Redesigning a nanobody against a bacterial peptidase A2 domain-containing protein

Our target is a bacterial peptidase A2 domain-containing protein: MKISVPFKKLGPDDIQRPWLPVTIINPHAGKKIKILGLIDTGADECALPSYYASILGHSLKSGFKKVINTGNGRTIAYSHTVKIIVGNFVIQKTLIDFMPKLSVPLLGMKSFLANFVLTIDYRRQILTLRK

Our starting nanobody, numbered straight along the chain: QVQLQESGGGLVQAGGSLRLSCAASGTNIRDKNMGWYRQAPGKEREFVAAITPLGQNVYADSVKGRFTISRDNAKNTVYLQMNSLKPEDTAVYYCAVQLPTRGSYLASWYWGQGTQVTVSS

Predicted structure:
């Protein structure tokens, strides 16, 4: 499997960044949503803004609660099991974090990036995932 | 200082339509997550719709196909078009914006004062 996508801007005043389209599925309810996630090699886990939990049919606070330390203090996450689809590749039954204070989806190491050879070509502004 | 002013609420018959507006000041909405939440009497505030800076519109299942979120960046205003209204849609509707915190994609939600929507049967 090989996927190459160009960088995108979040808005007109932002820079080009490696956003990747993925599908997130609640395996129990069968509900799904397609998102653009930011490639984030500095994140341990994938994380979504918490309002995606209700869309996927997760009761947000019934997930595994954890505290994440940030440079400006601590924030709350609730972990839920999902399936992640990128292209034709499927990541079965992995935990991701739903975070009330997160503003964009992040694609992190354990639940996503560790499955791939990742190439970020800033000069060409292309991100590539290869299995 | 960020301010969100909702308008367009009111009383409407079941099956009718309303358009809610949220005029923002003190921030530029084009690069922010904007959303609508609602709270019916005796219930917790619930997600209705969101629009992301990258143009993804996201809806709660209960309103999908009936409600449309949109924005006009030139007017710094977010809209919620509500069609085929049902008595179950009766609630106070809140506009919300995620404002970035320092140095990350962490953002605090800021809420408007709300506008009442009442749908009679």
């Amino acid at each position: 499997m090989k996927i190459s996508v160009p960088f995108k801007k979040l808005g007109p005043d932002d820079i080009q960044r490696p956003w990747l389209p993925v599908t997130i599925i609640n395996p129990h309810a069968g509900k799904k949503i397609k998102i653009l996630g930011l490639i984030d090699t500095g994140a341990d886990e994938c994380a979504l803004p918490s309002y995606y939990a209700s869309i996927l049919g997760h009761s947000l606070k019934s997930g595994f609660k954890k505290v994440i330390n940030t440079g400006n203090g601590r924030t709350i996450a609730y972990s839920h099991t999902v399936k992640i689809i990128v292209g034709n590749f499927v990541i079965q039954k992995t935990l991701i974090d739903f975070m009330p204070k997160l503003s964009v989806p992040l694609l992190g190491m354990k639940s996503f990036l560790a499955n791939f050879v990742l190439t970020i070509d800033y000069r060409r502004q292309i991100l590539t995932l290869r299995k | 200082q960020v301010q969100l002013q909702e308008s367009g609420g009111g009383l409407v018959q079941a099956g009718g339509s309303l358009r809610l507006s949220c005029a923002a000041s003190g921030t530029n909405i084009r690069d922010k997550n904007m959303g609508w939440y609602r709270q019916a009497p005796g219930k917790e505030r619930e997600f209705v719709a969101a629009i992301t800076p990258l143009g993804q519109n996201v809806y709660a299942d209960s309103v999908k196909g009936r409600f449309t979120i949109s924005r006009d960046n030139a007017k710094n205003t977010v809209y919620l078009q509500m069609n085929s209204l049902k008595p179950e849609d009766t609630a106070v509707y809140y506009c919300a914006v995620q404002l970035p915190t320092r140095g990350s994609y962490l953002a605090s939600w800021y809420w408007g004062q709300g506008t009442q929507v009442t749908v009679s049967s």

Every structure and every effect on binding here is computed, judged from a predicted interface rather than measured.

We begin with N33V, G55R and Q98L, one in each CDR. Adding these to the binder should make binding weaker. Originally, the binder's N33 and Q98 hydrogen bond to the target's backbone at S103 and L102, while G55 has no stable partner. Valine and leucine side chains cannot make those bonds, which may be why the variant finds no reliable placement.

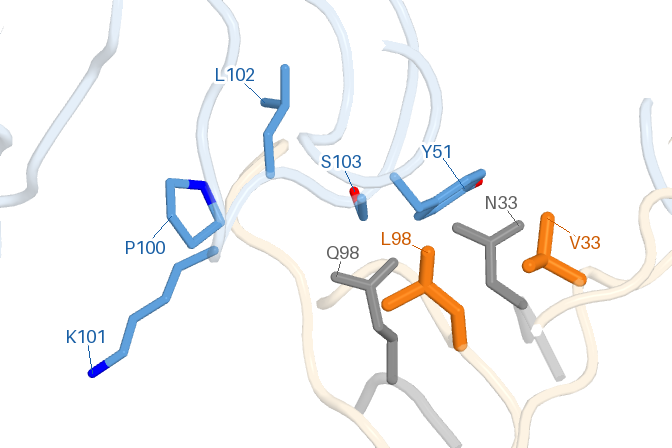
Q98L and N33V near the target's Y51 and P100 to S103, with old side chains gray, new ones orange and target residues blue. Only one of the repeated predictions is pictured each time, with dashes for its possible hydrogen bonds; the text goes by what most predictions agree on, which may be fewer bonds.

Next come P53Q and L54T in CDR2, with R102Y in CDR3. This variant is predicted to underperform the current lead, still our starting design. The binder's P53 and L54 rest against the target's L10, with L54 also reaching L36, whereas R102 only grazes the target's N72. The new complex is uncertain, but polar replacements plausibly suit those leucines poorly.

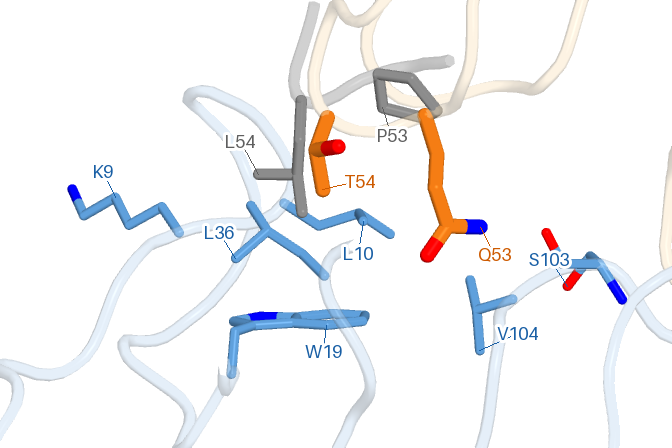
L54T and P53Q, overlaid on the earlier pose, near the target's L10, L36 and V104.

In the presence of D31S, A50P and A107T, again one per CDR, predicted binding appears diminished. Serine removes a negative charge near the target's D13, which sounds helpful. But the binder's A50 lies against the target's Y51, and A107 bonds backbone to backbone with the target's K101. Proline or branched threonine could disturb these contacts, though the model is too unsure to say.

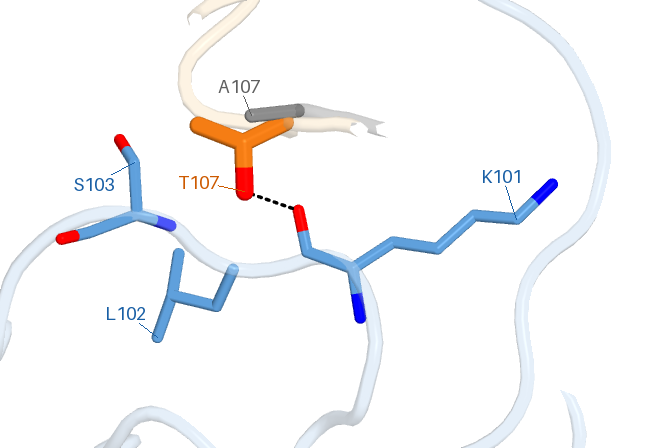
A107T beside the target's K101, L102 and S103.

Adding L54G, Y105D and A107S should weaken binding. The binder's Y105, in CDR3, nestles against the target's L38, V104 and L106, and hydrogen bonds to R17 and S103. Aspartate offers charge in place of that ring, and glycine removes the side chain at binder position 54. No convincing complex emerges, perhaps because so much hydrophobic contact is gone.

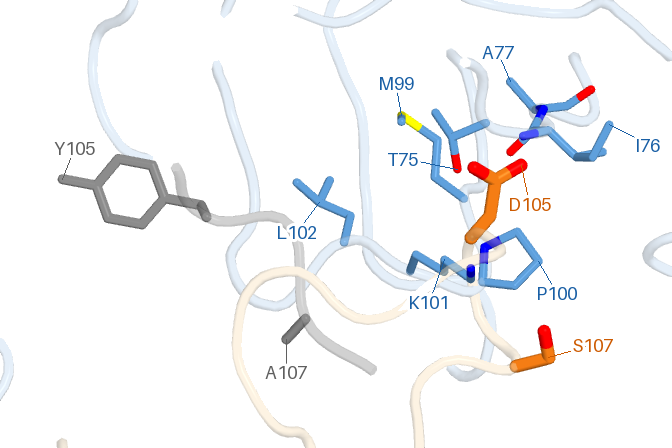
Y105D and A107S, overlaid on the earlier pose, with the target's T75 to A77 and M99 to L102.

The variant with L54E and Y105F is expected to bind less well than the current lead. Glutamate brings charge toward the target's leucines, and phenylalanine lacks the hydroxyl that can bond to the target's R17. With no dependable placement, we cannot tell which matters.

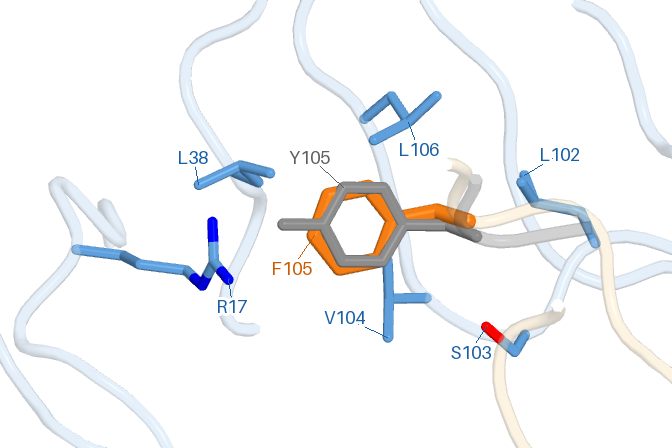
Y105F among the target's R17, L38, V104 and L106.

With T52M in CDR2 and Q98N in CDR3, modelled binding appears reduced. The binder's T52 just brushes the target's Y51 and Y52, and methionine may crowd them. Asparagine keeps the amide of Q98 but may be too short to reach the target's L102 backbone. The docking is unresolved, so both are guesses.

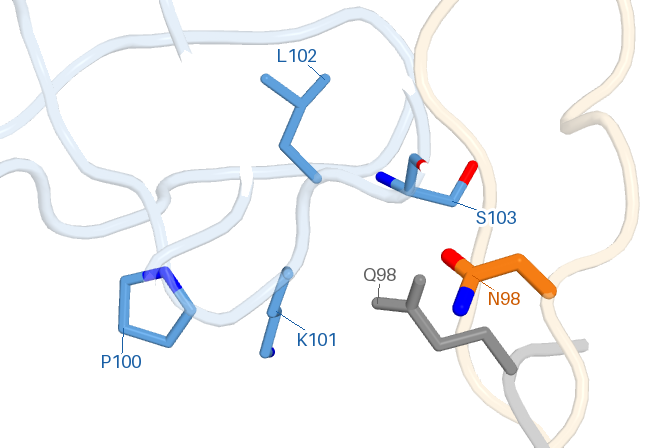
Q98N beside the target's P100 to S103.

Introducing Y59N and Y105M should make binding weaker. The binder's Y59, in CDR2, hardly meets the target's I55, so suspicion falls on position 105, where flexible methionine replaces a flat, well-connected ring. The model cannot settle on an arrangement to support that.

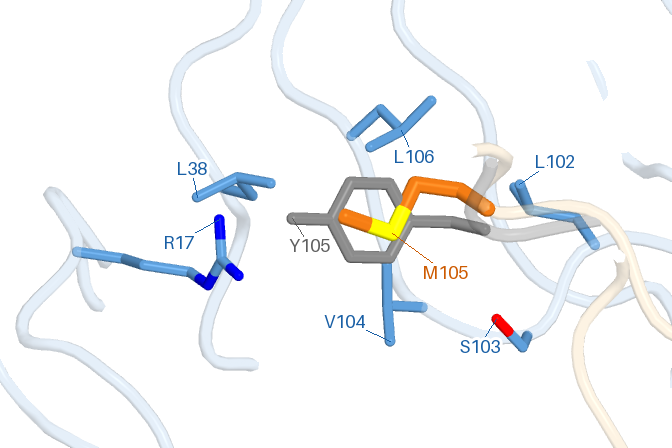
Y105M among the target's R17, L38, V104 and L106.

Now we combine L54E, Y105F and A107G. This variant is predicted to outperform the current lead, and takes its place. The binder's E54 still lies against the target's L10 and L36. F105 gives up the target's R17 and L106 but keeps L38, V104 and the bonds to S103. Elsewhere, the binder's P53 gains the target's V104, and D31 no longer crowds the target's like-charged D13.

We have seen L54E and Y105F lose as a pair, so A107G makes the difference in this setting. Yet glycine keeps the same backbone bond to the target's K101. My inference is that its small size or flexibility lets CDR3 sit more comfortably.

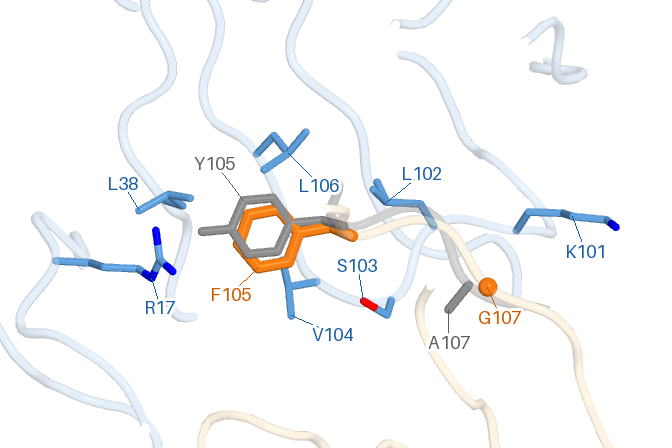
Y105F and A107G with the target's R17, L38, K101 to V104 and L106.

In the presence of R30I and Y59F, predicted binding appears sharply diminished. The binder's R30, in CDR1, sits by the target's P12, and isoleucine removes its positive charge near the acidic D13. Phenylalanine takes the hydroxyl from a peripheral tyrosine. The variant has no trustworthy fit, and these modest contacts hardly explain so large a drop.

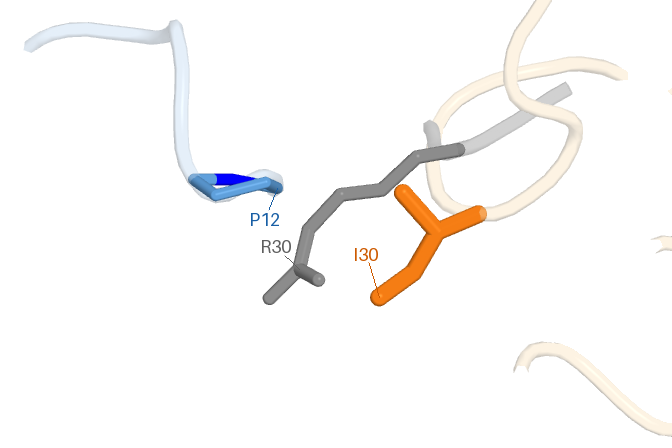
R30I next to the target's P12.

Adding G55R and Q98L should make binding tighter, and both join the current lead. The binder's R55 reaches the target's L10, touching it and bonding to its backbone. L98 trades glutamine's hydrogen bond, by now to the target's K101 backbone, for snug contact with K101, L102 and S103. This pair lost earlier alongside N33V. That hints that the binder's N33 matters, although the background has changed too.

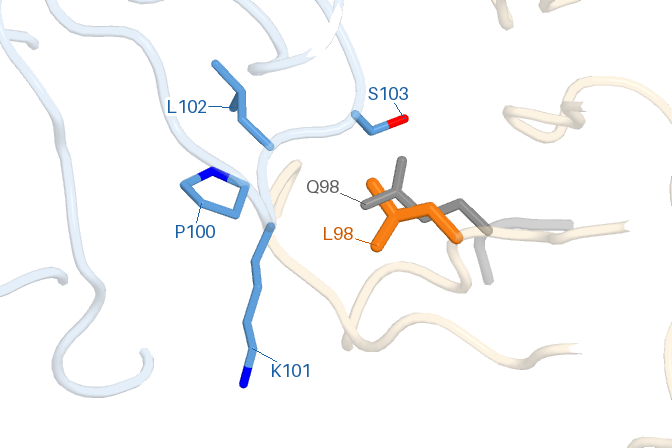
Q98L beside the target's P100 to S103.

The variant carrying R30K, E54M and V58L is expected to outdo the current lead, and we carry it forward. The binder's M54 keeps the target's L10 and L36 and adds V104 and P105, a hydrophobic patch that methionine probably suits better than glutamate. L58, in CDR2, meets the same target helix residues as valine did: Y51, Y52 and I55. K30 loses the salt bridge that R30 had formed with the target's D13. Methionine is the tempting explanation, but it is not tested alone.

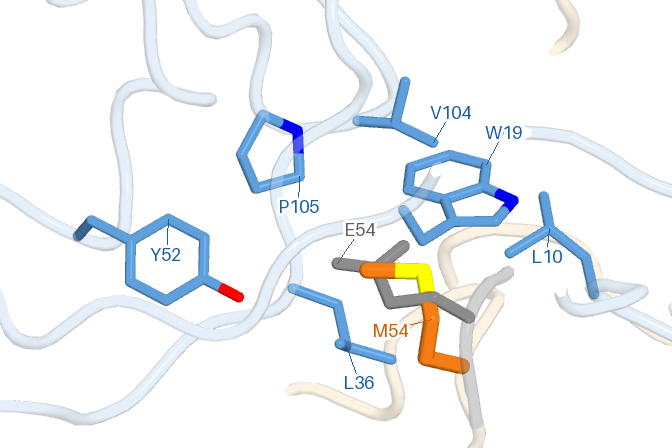
E54M among the target's L10, W19, L36, Y52, V104 and P105.

With L58I, L106H and G107V, computed binding appears greatly reduced. The binder's L58 lies along the target's helix, and its L106, in CDR3, touches the target's L102. Histidine makes that contact more polar, while valine adds bulk where glycine helped. Either could be responsible, as could isoleucine's different branching, since the complex is left undefined.

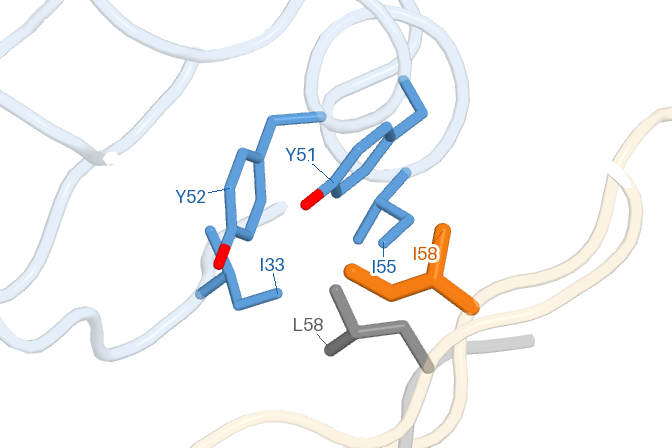
L58I near the target's I33, Y51, Y52 and I55.

Adding K30D, F105R and G107S should make binding far weaker. The binder's R105 forms a salt bridge with the target's D40, but abandons L38, V104 and the bonds to S103. S107 keeps the backbone bond to the target's K101 and adds a bond to S103, while D30 only skims the target's P12. The new polar contacts apparently cannot repay what the ring provided.

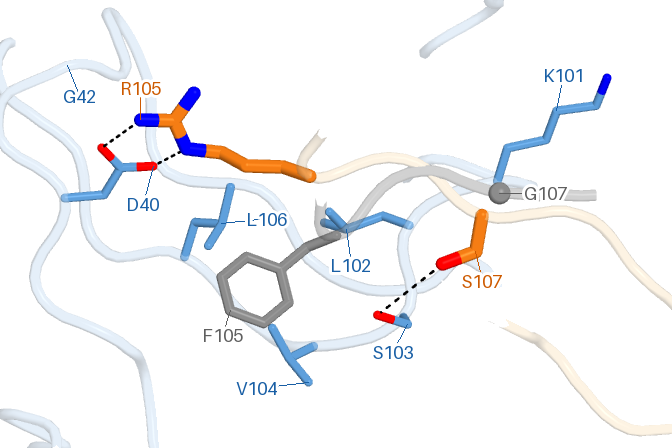
F105R and G107S with the target's D40, G42, K101 to V104 and L106.

The variant with P100H, L106I and G107A, all in CDR3, is predicted to fall far behind the current lead. The binder's H100, like proline, scarcely reaches the target's S103. I106 shifts from the target's L102 to T70, and A107 retains its backbone bond. The binder's P53 and L98 lose the target's V104 and K101, respectively. Despite new polar contacts to the target's K61 and N72, this suggests a less favorable seating.

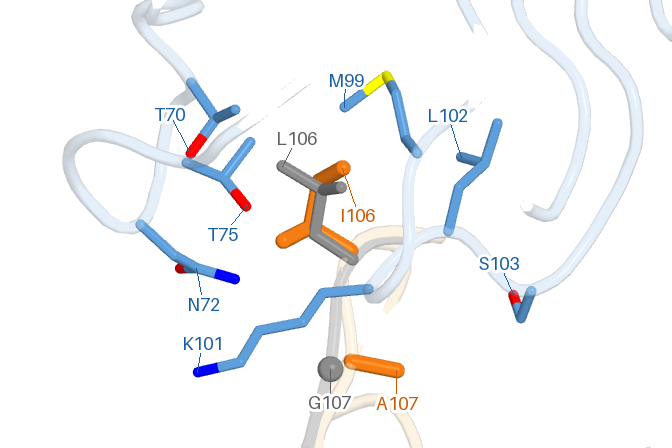
L106I and G107A with the target's T70, N72, T75, M99 and K101 to S103.

In the presence of P53L, F105N and G107K, predicted binding appears much diminished. The binder's P53 and F105 both lean on the target's V104. Leucine removes proline's rigidity, asparagine removes the ring, and lysine puts a long, charged chain beside the target's K101. All are plausible costs, but no credible complex shows us which counts.

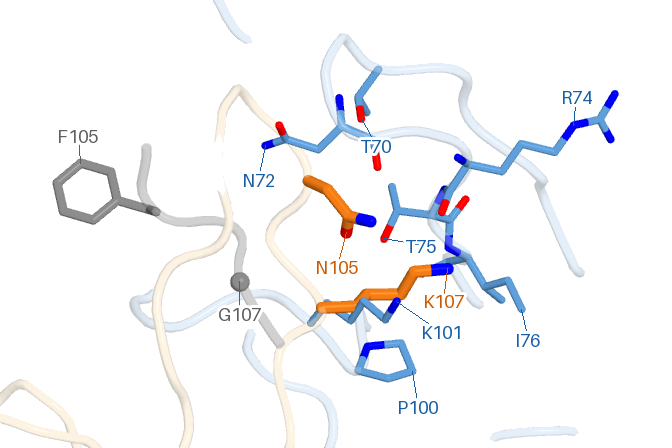
F105N and G107K, overlaid on the earlier pose, with the target's T70, N72, R74 to I76, P100 and K101.

Adding Q56N, L58V and F105L should weaken binding greatly. In CDR2, the shorter N56 loses the bond to the target's K34 backbone, and V58 loses the target's Y52. The binder's L105 keeps the bonds to the target's S103 and touches V104 and L106, but misses L38. The binder's N33 also slips off the target's Y51. Similar chemistry with less reach seems insufficient.

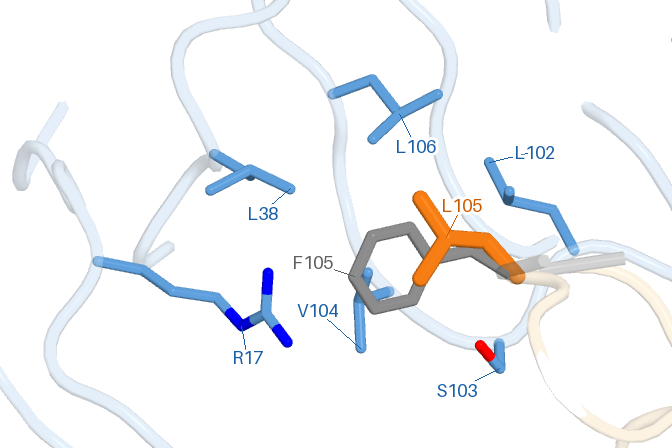
F105L among the target's R17, L38, V104 and L106.

The best design therefore carries R30K, L54M, G55R, V58L, Q98L, Y105F and A107G. It has a confidently modelled interface and is predicted to bind far better than the start.

Its sequence is: QVQLQESGGGLVQAGGSLRLSCAASGTNIKDKNMGWYRQAPGKEREFVAAITPMRQNLYADSVKGRFTISRDNAKNTVYLQMNSLKPEDTAVYYCAVLLPTRGSFLGSWYWGQGTQVTVSS

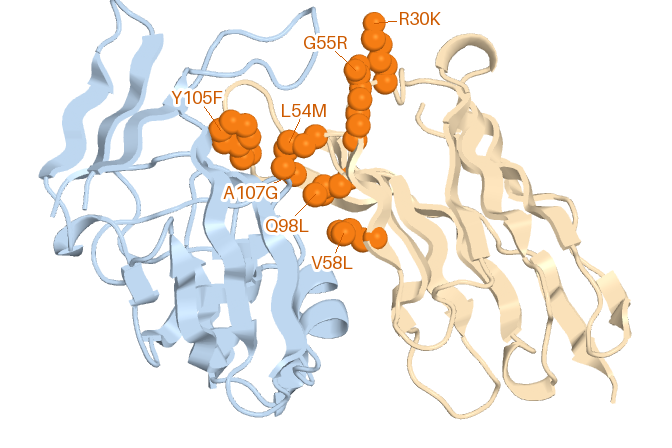
The whole final complex, with the target pale blue, the binder pale orange and side chains that differ from the start as orange spheres.

So what does this target want? The predictions favor a CDR3 that follows the target's loop from P100 to V104. On the binder, that means an aromatic ring at 105, glycine at 107 and leucines at 98 and 106, with hydrogen bonds from F105, G107 and W109 to that loop.

They also favor hydrophobic cover from the binder's P53 and M54 over the target's patch of L10, L36, V104 and P105, and from L58 and framework F47 along the helix bearing Y51 and I55. The polar anchors to keep are the binder's N33, Q56 and framework D61, which meet the target's S103, K34 and K31, respectively. The binder's K30 and R55 hold no firm contact in the final model.

The predictions discourage nonaromatic residues at binder position 105, anything larger than glycine at 107, and shorter side chains at 56 and 58. Because the substitutions come in groups, these preferences remain inferences, with glycine at 107 the most directly supported.